Biochemist: A serine in a Gly-x-Ser-x-Gly motif marks this site on a dienelactone hydrolase domain-containing protein.

The target reads: MVNFAKDIEHSIIIPLAEAELNGILHIPQECRGMVLFAHGSGSSRLSIRNQHVARILNKAKLATLLFDLLTPEEDAIDNFTREFRFDIPFLASRLLDTTYWCSDELGNYHLNFGYFGASTGGGAAIVAAAKAPELIKAVVSRGGRPDLATESLPRLKAPTLLIVGGNDEVVIGMNEEAMAQMNCEKKLEIVPGATHLFEEPGALDIVANLAKLWFMQYLI

The starting minibinder, our first incumbent, reads: SKEEKKLEKKEKILIEVFEEFKKDVEENFISKINDEKVKKKIEEYLKQFEKTKKNSKGEDFIEKFGSLMDMIPIYIEYAKKKEEEKQ

Modelled complex:
């Protein structure tokens, strides 16, 4: 087991069986839970929006791991083909493998795990959480594609928060349809005036606060 | 820097990919959409790409670009579903 200095960001390499993934790990003092981020289409651990949410979670004594779902080689291919970013079973397996690595590597911290998924990452988070109900205690999806989780939706046990922008009516409908297939504790939150990226003044802070409250309820 | 050059190269690739995608949307999809509200929305997203190309760089560009590339197919599929429901 490895001890990481608390209250600072660590650039790490996540050694999985068939890949090495880049990550940013932050462990606050007195942390009780950990949130892994599944980034959106074409994004990475460097997502400005995910890093903003993570910092707010860190202030609430939640550890965070932002990491690349794709290796640099896979990302280079994906820029042209876009095939990996929509391969939800593949992305979900990467998220699960990373979670098991965290569970083993950070076992001394006794953390409860949750997922924050952005866009396509929301679909991957649901699939991954459905496959590990004993390990994943909460899911939050921001502007997500929970519809991509397909048959995993009725199997999901983790309490799940879906956050969608109010000016994104088609995506609201997609999230409502996916939520109707879920059997877990679930909630849809609409952020007034927000679009898919939540760039409007105050919108991302609302997202971050909703996620914080959800994770505090189920991971602490 | 080396990291700045990698981001610039990725940005150029993504712009090329989008220009091919935009051509396909305009030639094969927009003209076939009967719902004027949906057509207008797709056109708004195409305009947002041009603003993003002009006004954003680095990780901000990459994240916004990914969102725009995702949203356009969503509206195309929504329009197809609405047409099928009328039939």
């Amino acid at each position: 087991m490895v001890n990481f200095a608390k209250d600072i960001e660590h650039s790490i390499i996540i050694p999985l069986a068939e890949a090495e993934l880049n990550g940013i790990l932050h462990i606050p003092q007195e942390c009780r839970g950990m949130v892994l981020f599944a980034h959106g289409s074409g994004s990475s651990r460097l997502s400005i929006r995910n890093q903003h949410v993570a910092r707010i979670l860190n202030k609430a004594k939640l550890a965070t791991l932002l990491f690349d779902l794709l290796t640099p080689e896979e990302d280079a291919i994906d820029n042209f083909t876009r095939e990996f970013r929509f391969d939800i079973p593949f992305l979900a397996s990467r998220l699960l493998d990373t979670t098991y690595w965290c569970s083993d590597e950070l076992g001394n911290y006794h953390l409860n795990f949750g997922y924050f998924g952005a866009s396509t990452g929301g679909g991957a988070a649901i699939v991954a959480a459905a496959k590990a109900p004993e390990l994943i205690k909460a899911v939050v999806s921001r502007g997500g594609r929970p519809d991509l989780a397909t048959e995993s939706l009725p199997r999901l046990k983790a309490p799940t928060l879906l956050i969608v922008g109010g000016n994104d009516e088609v995506v609201i409908g997609m999230n409502e349809e996916a939520m109707a297939q879920m059997n877990c504790e679930k909630k849809l939150e609409i952020v007034p005036g927000a679009t898919h990226l939540f760039e409007e003044p105050g919108a991302l802070d609302i997202v971050a606060n909703l996620a914080k409250l959800w994770f505090m309820q189920y991971l602490i | 820097s080396k990291e700045e050059k990698k981001l610039e190269k990725k940005e150029k690739i993504l712009i090329e990919v989008f220009e091919e995608f935009k051509k396909d949307v305009e030639e094969n999809f927009i003209s076939k959409i009967n719902d004027e509200k949906v057509k207008k929305k797709i056109e708004e997203y195409l305009k947002q790409f041009e603003k993003t190309k002009k006004n954003s760089k680095g990780e901000d560009f990459i994240e916004k670009f990914g969102s725009l590339m995702d949203m356009i197919p969503i509206y195309i599929e929504y329009a197809k579903k609405k047409e099928e429901e009328k039939q």

Structural biologist: That is target Ser119, and the binder's helices 1 and 3 cover the surrounding surface. Every structure and outcome here is computed, not measured.

Biochemist: How does the binder fare with Tyr45Asn + Met69Leu?

Structural biologist: Predicted binding is weaker. Position 45, in helix 2, loses a faint contact with target Asp168, while Leu69, in helix 3, rests against target Arg82 as methionine does. These small differences leave the decline unexplained.

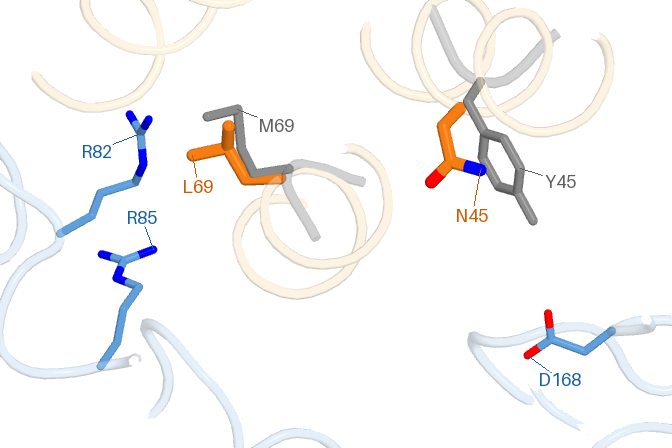
Met69Leu and Tyr45Asn near target Arg82 and Asp168, with old side chains gray, new ones orange and target residues blue. Each close-up shows one of several predicted models, with close polar atoms joined by dashes; the text counts only contacts that most of the models share.

Biochemist: And Lys41Ala + Tyr75Pro, in helices 2 and 3?

Structural biologist: It is predicted to bind worse. Position 41 only grazes the target either way, and Pro75 still meets target Val170. But the pose shifts, pulling helix 1 off target Asn79 and Phe80. Proline may distort helix 3.

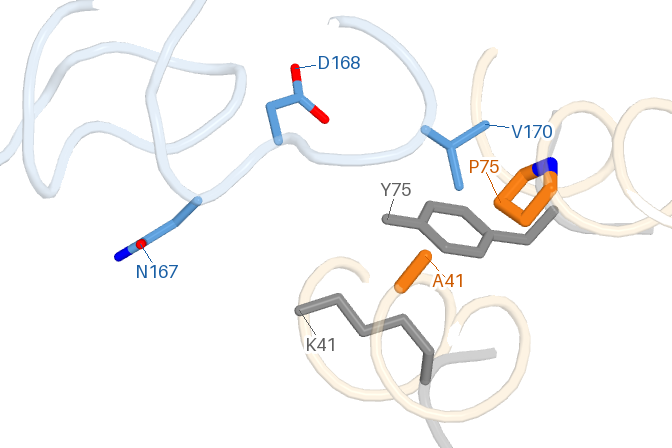
Tyr75Pro and Lys41Ala near target Asn167, Asp168 and Val170.

Biochemist: What about Lys64Arg + Met69Phe + Tyr78Arg, all in helix 3?

Structural biologist: Predicted binding is essentially unchanged, so the incumbent stays. Arg64 preserves the salt bridge to target Glu199, and positions 69 and 78 still touch target Arg82 and Val170. Binder Ile74 gains target Met174, while binder Asp60 loses its bridge to target Arg49.

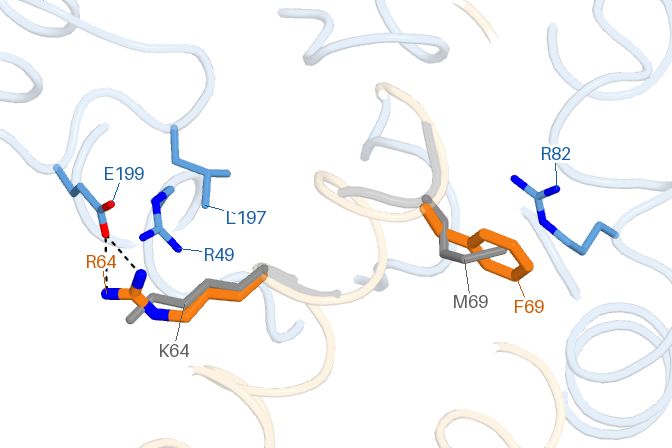
Lys64Arg and Met69Phe with target Arg49, Arg82, Leu197 and Glu199.

Biochemist: Ile13Thr, in helix 1, with Tyr78His?

Structural biologist: The modelled interaction gets stronger, and Ile13Thr + Tyr78His becomes the incumbent. Both smaller side chains keep their partners, target Phe80 and Val170 respectively. Binder Ile74 now also reaches target Val170 and Met174, so better hydrophobic packing may contribute.

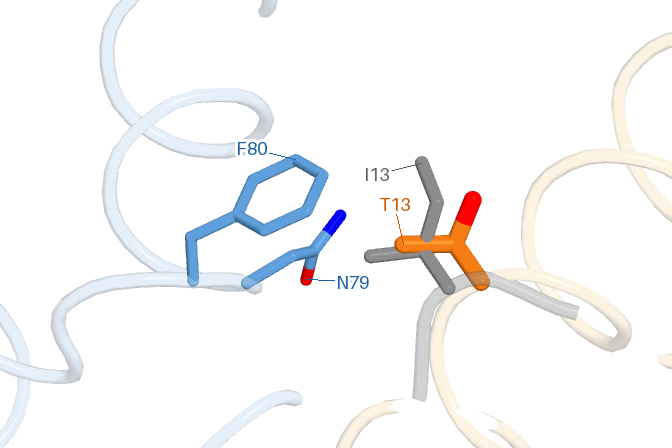
Ile13Thr beside target Asn79 and Phe80.

Biochemist: What does Leu14Tyr + Glu59Arg + Tyr75Phe do?

Structural biologist: Predicted binding is much weaker. Tyr14, in helix 1, adds a hydrogen bond to target Arg85, and Phe75 spreads onto target Val171 and Met174. However, the pose moves, position 59 in helix 3 leaves target Ile48, and binder Asp60 parts from target Arg49. New contacts apparently do not repay those losses.

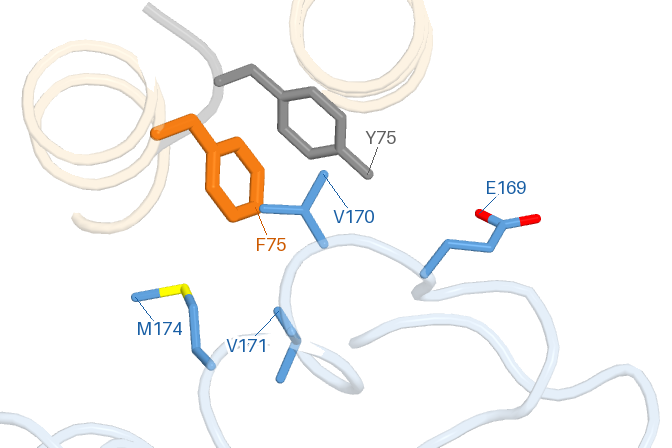
Tyr75Phe with target Val170, Val171 and Met174.

Biochemist: And Glu59Ala + Asp60Glu + Glu63Pro, along helix 3?

Structural biologist: This is expected to be a far weaker binder. The incumbent's Glu63 hydrogen-bonds to target Ser47 and the backbone just beyond, and pairs with target Arg49. Proline does none of this and may strain the helix. Glu60 also loses its Arg49 bridge, and Ala59 hardly reaches target Leu46 and Ile48.

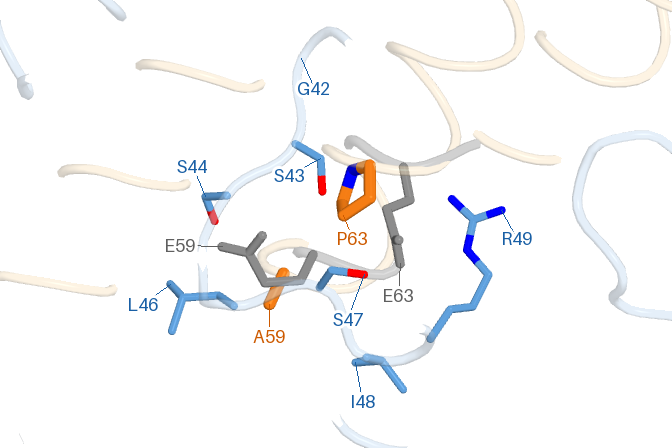
Glu63Pro and Glu59Ala near target Leu46, Ser47, Ile48 and Arg49.

Biochemist: Asp70Leu + Ile74Lys + Tyr75Phe, further along that helix?

Structural biologist: It is predicted to bind far worse, with no reliable placement. Leucine cannot make Asp70's hydrogen bonds to target Ser41 and Ser119. Lysine would bring positive charge to where Ile74 meets target Arg145, Val170 and Met174. Either mismatch could matter, as could Phe75.

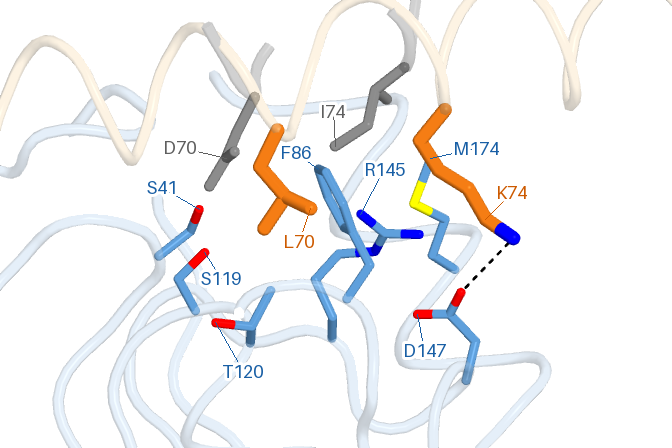
Ile74Lys and Asp70Leu near target Ser41, Ser119, Arg145 and Met174.

Biochemist: How about Asp70Glu + Met71Leu + Tyr75Gln?

Structural biologist: Predicted binding is stronger, and all three carry forward. Glu70 keeps the hydrogen bond to target Ser119, gives up the one to Ser41, and forms a salt bridge with target Arg145. Leu71 retains target His196 but leaves Val171, and Gln75 merely brushes target Val170. Glutamate's longer reach is a plausible cause, though it is not isolated.

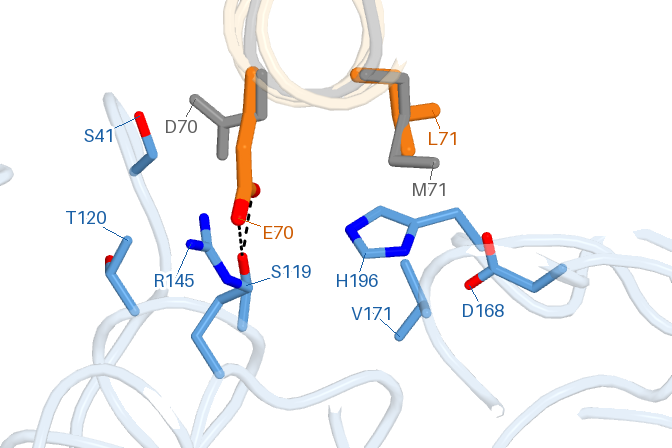
Asp70Glu and Met71Leu with target Ser119, Arg145, Val171 and His196.

Biochemist: What happens with Leu14Tyr + Glu70Lys?

Structural biologist: The modelled interaction gets much weaker, and no dependable pose emerges. Lysine reverses the charge facing target Arg145, which probably repels it. Tyr14 replaces a leucine lying against target Asn79 and may share responsibility.

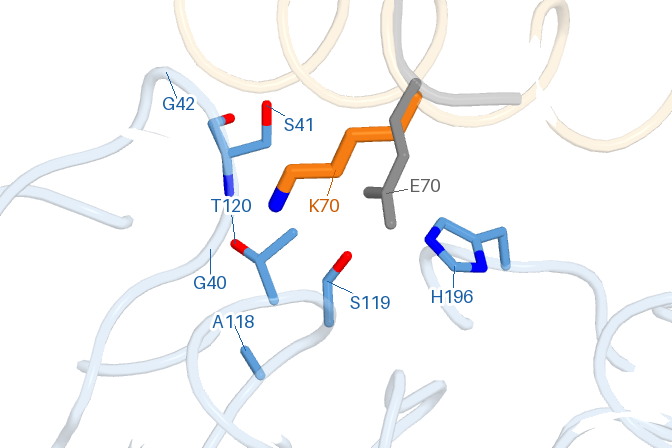
Glu70Lys, laid onto the earlier design's pose, near target Ser41, Ser119 and His196.

Biochemist: And Asp60Glu + Ser67Lys + Leu71Phe?

Structural biologist: Predicted binding is far weaker. Glu60 trades the bridge to target Arg49 for an unfavorable approach to target Glu199. Lys67, also in helix 3, still touches target Leu197 but carries its charge close to target Arg142. Phe71 stays against target His196. The like-charge pairs are reasonable suspects.

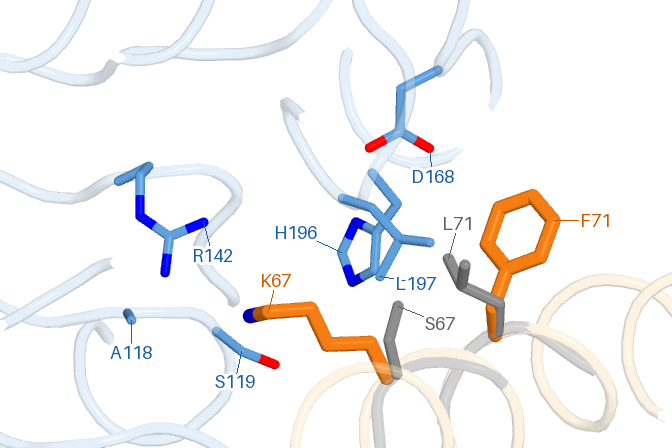
Ser67Lys and Leu71Phe near target Arg142, His196 and Leu197.

Biochemist: Val17Thr + Glu63Met?

Structural biologist: It is expected to be a much weaker binder. Met63 lies against target Ser47 and Arg49, but without glutamate's hydrogen bonds or salt bridge, suggesting that filling the space is insufficient. Thr17, in helix 1, loses valine's contact with target Phe80, and binder Glu70 loses its bridge to target Arg145.

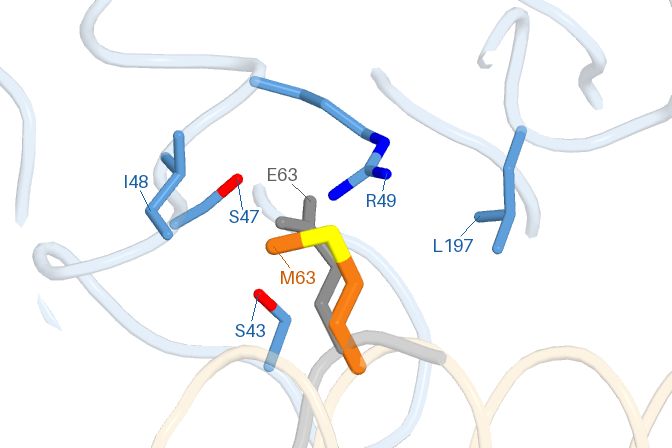
Glu63Met beside target Ser47, Ile48 and Arg49.

Biochemist: How does Val17Asn + Met69Tyr + Ile74Leu compare?

Structural biologist: It is predicted to bind worse. Asn17 keeps target Phe80 and adds a hydrogen bond to the backbone of target Asn79. Tyr69 remains on target Arg82, and Leu74 adds target Met174 to its neighbors. These contacts offer no explanation for the drop.

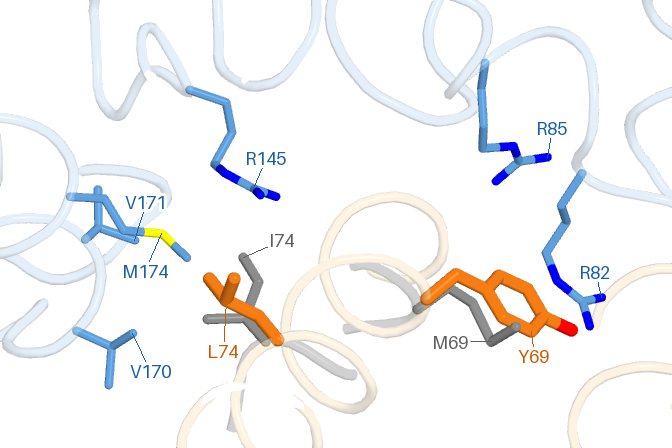
Ile74Leu and Met69Tyr with target Arg82, Arg145, Val170 and Met174.

Biochemist: What about Glu63Tyr + Glu70Arg?

Structural biologist: Predicted binding is much weaker, and the binder cannot be placed with confidence. The mutations remove the carboxylates that pair with target Arg49 and Arg145. Arg70 would also set one positive charge against another.

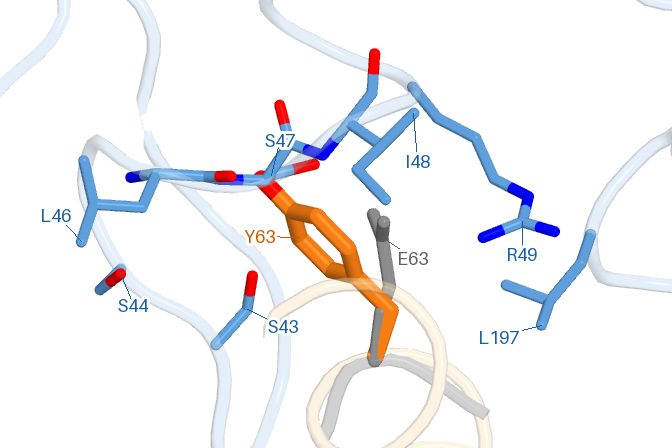
Glu63Tyr, laid onto the earlier design's pose, near target Ser47, Ile48 and Arg49.

Biochemist: And Lys41Val + Glu59Val + Gly66Phe?

Structural biologist: The modelled interaction gets far weaker. Val41 makes no lasting contact, and Val59 keeps target Leu46 but loses Ile48. In helix 3, Phe66 presses on target Ser41, Gly42 and Arg85, where glycine barely makes contact. Its bulk may act as a wedge, since binder Val17 and Met69 leave target Phe80 and Arg82.

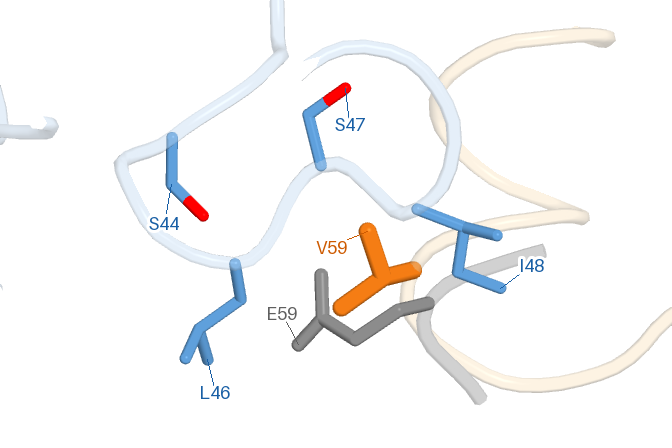
Glu59Val near target Leu46 and Ile48.

Biochemist: Lys6Tyr + Phe65Ile, in helices 1 and 3?

Structural biologist: This is predicted to bind better and becomes the incumbent. Lys6 has no steady partner, whereas Tyr6 lies against target Ala76 and hydrogen-bonds to its backbone and to target Asp75 and Asn79. Nearby, binder Glu3 gains a bridge to target Arg45, and binder Lys10 bonds to the backbone of target Gly42. Position 65 has no persistent target contact either way, so tyrosine is the likelier contributor, though Ile65 could act indirectly.

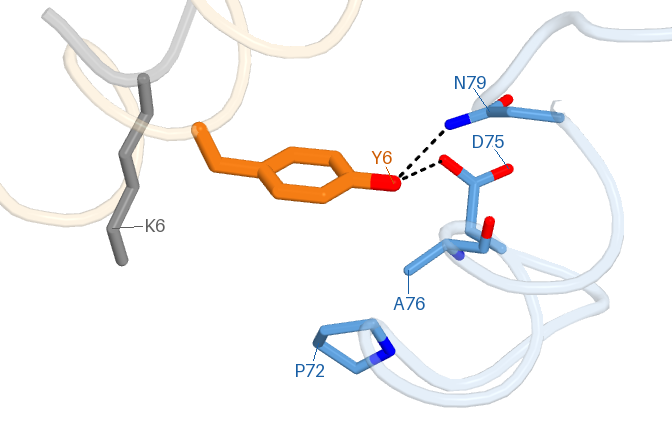
Lys6Tyr with target Asp75, Ala76 and Asn79.

Biochemist: And Glu3Asp + Lys10His + Glu70Gln?

Structural biologist: Predicted binding is weaker. The shorter Asp3 misses target Arg45, His10 loses lysine's links to target Asp75 and Gly42, and binder Tyr6 loses much of its hold. Gln70 hydrogen-bonds to target Ser119 and Arg145 but, being neutral, forms no salt bridge. Lost charge pairing at any of these positions could contribute.

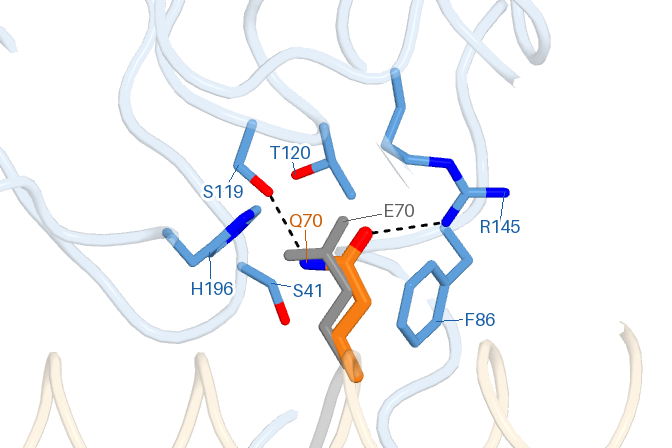
Glu70Gln near target Phe86, Ser119 and Arg145.

Biochemist: Which design is best overall?

Structural biologist: The one carrying Lys6Tyr + Ile13Thr + Phe65Ile + Asp70Glu + Met71Leu + Tyr75Gln + Tyr78His. Its modelled interface is confident, and it is predicted to bind far better than the start.

Its sequence is: SKEEKYLEKKEKTLIEVFEEFKKDVEENFISKINDEKVKKKIEEYLKQFEKTKKNSKGEDFIEKIGSLMELIPIQIEHAKKKEEEKQ

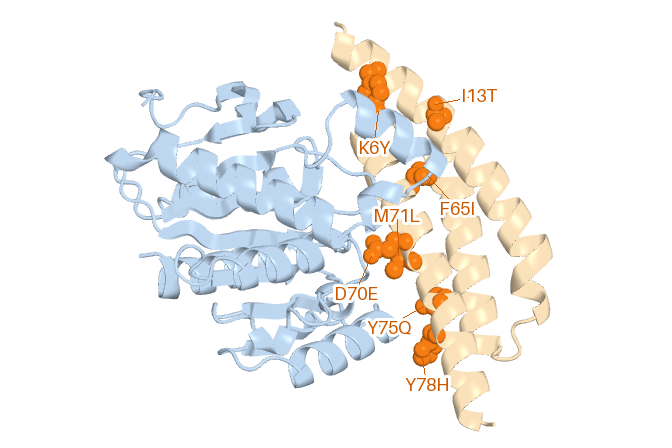
The final complex, with the target pale blue, the binder pale orange and side chains differing from the start as orange spheres.

Biochemist: So what does this target want from a binder?

Structural biologist: The predictions favor acids on helix 3: Asp60 and Glu63 at target Arg49, and Glu70 at target Ser119 and Arg145. They also favor keeping Glu59 against target Leu46 and Ile48, a positive side chain at 64 for target Glu199, and small residues at 66 and 67. Hydrophobic Leu71 suits target His196, as Ile74 suits the Val170 and Met174 patch.

On helix 1, they favor Glu3 for target Arg45, Tyr6 and Lys10 around target Asp75, and compact side chains at 13, 14 and 17 against target Asn79 and Phe80.

They disfavor proline in helix 3, losing the acid at 63 or 70, lengthening Asp60, and positive charges near target Arg142 or Arg145. Because every design changes several residues together, each single-position preference remains an inference.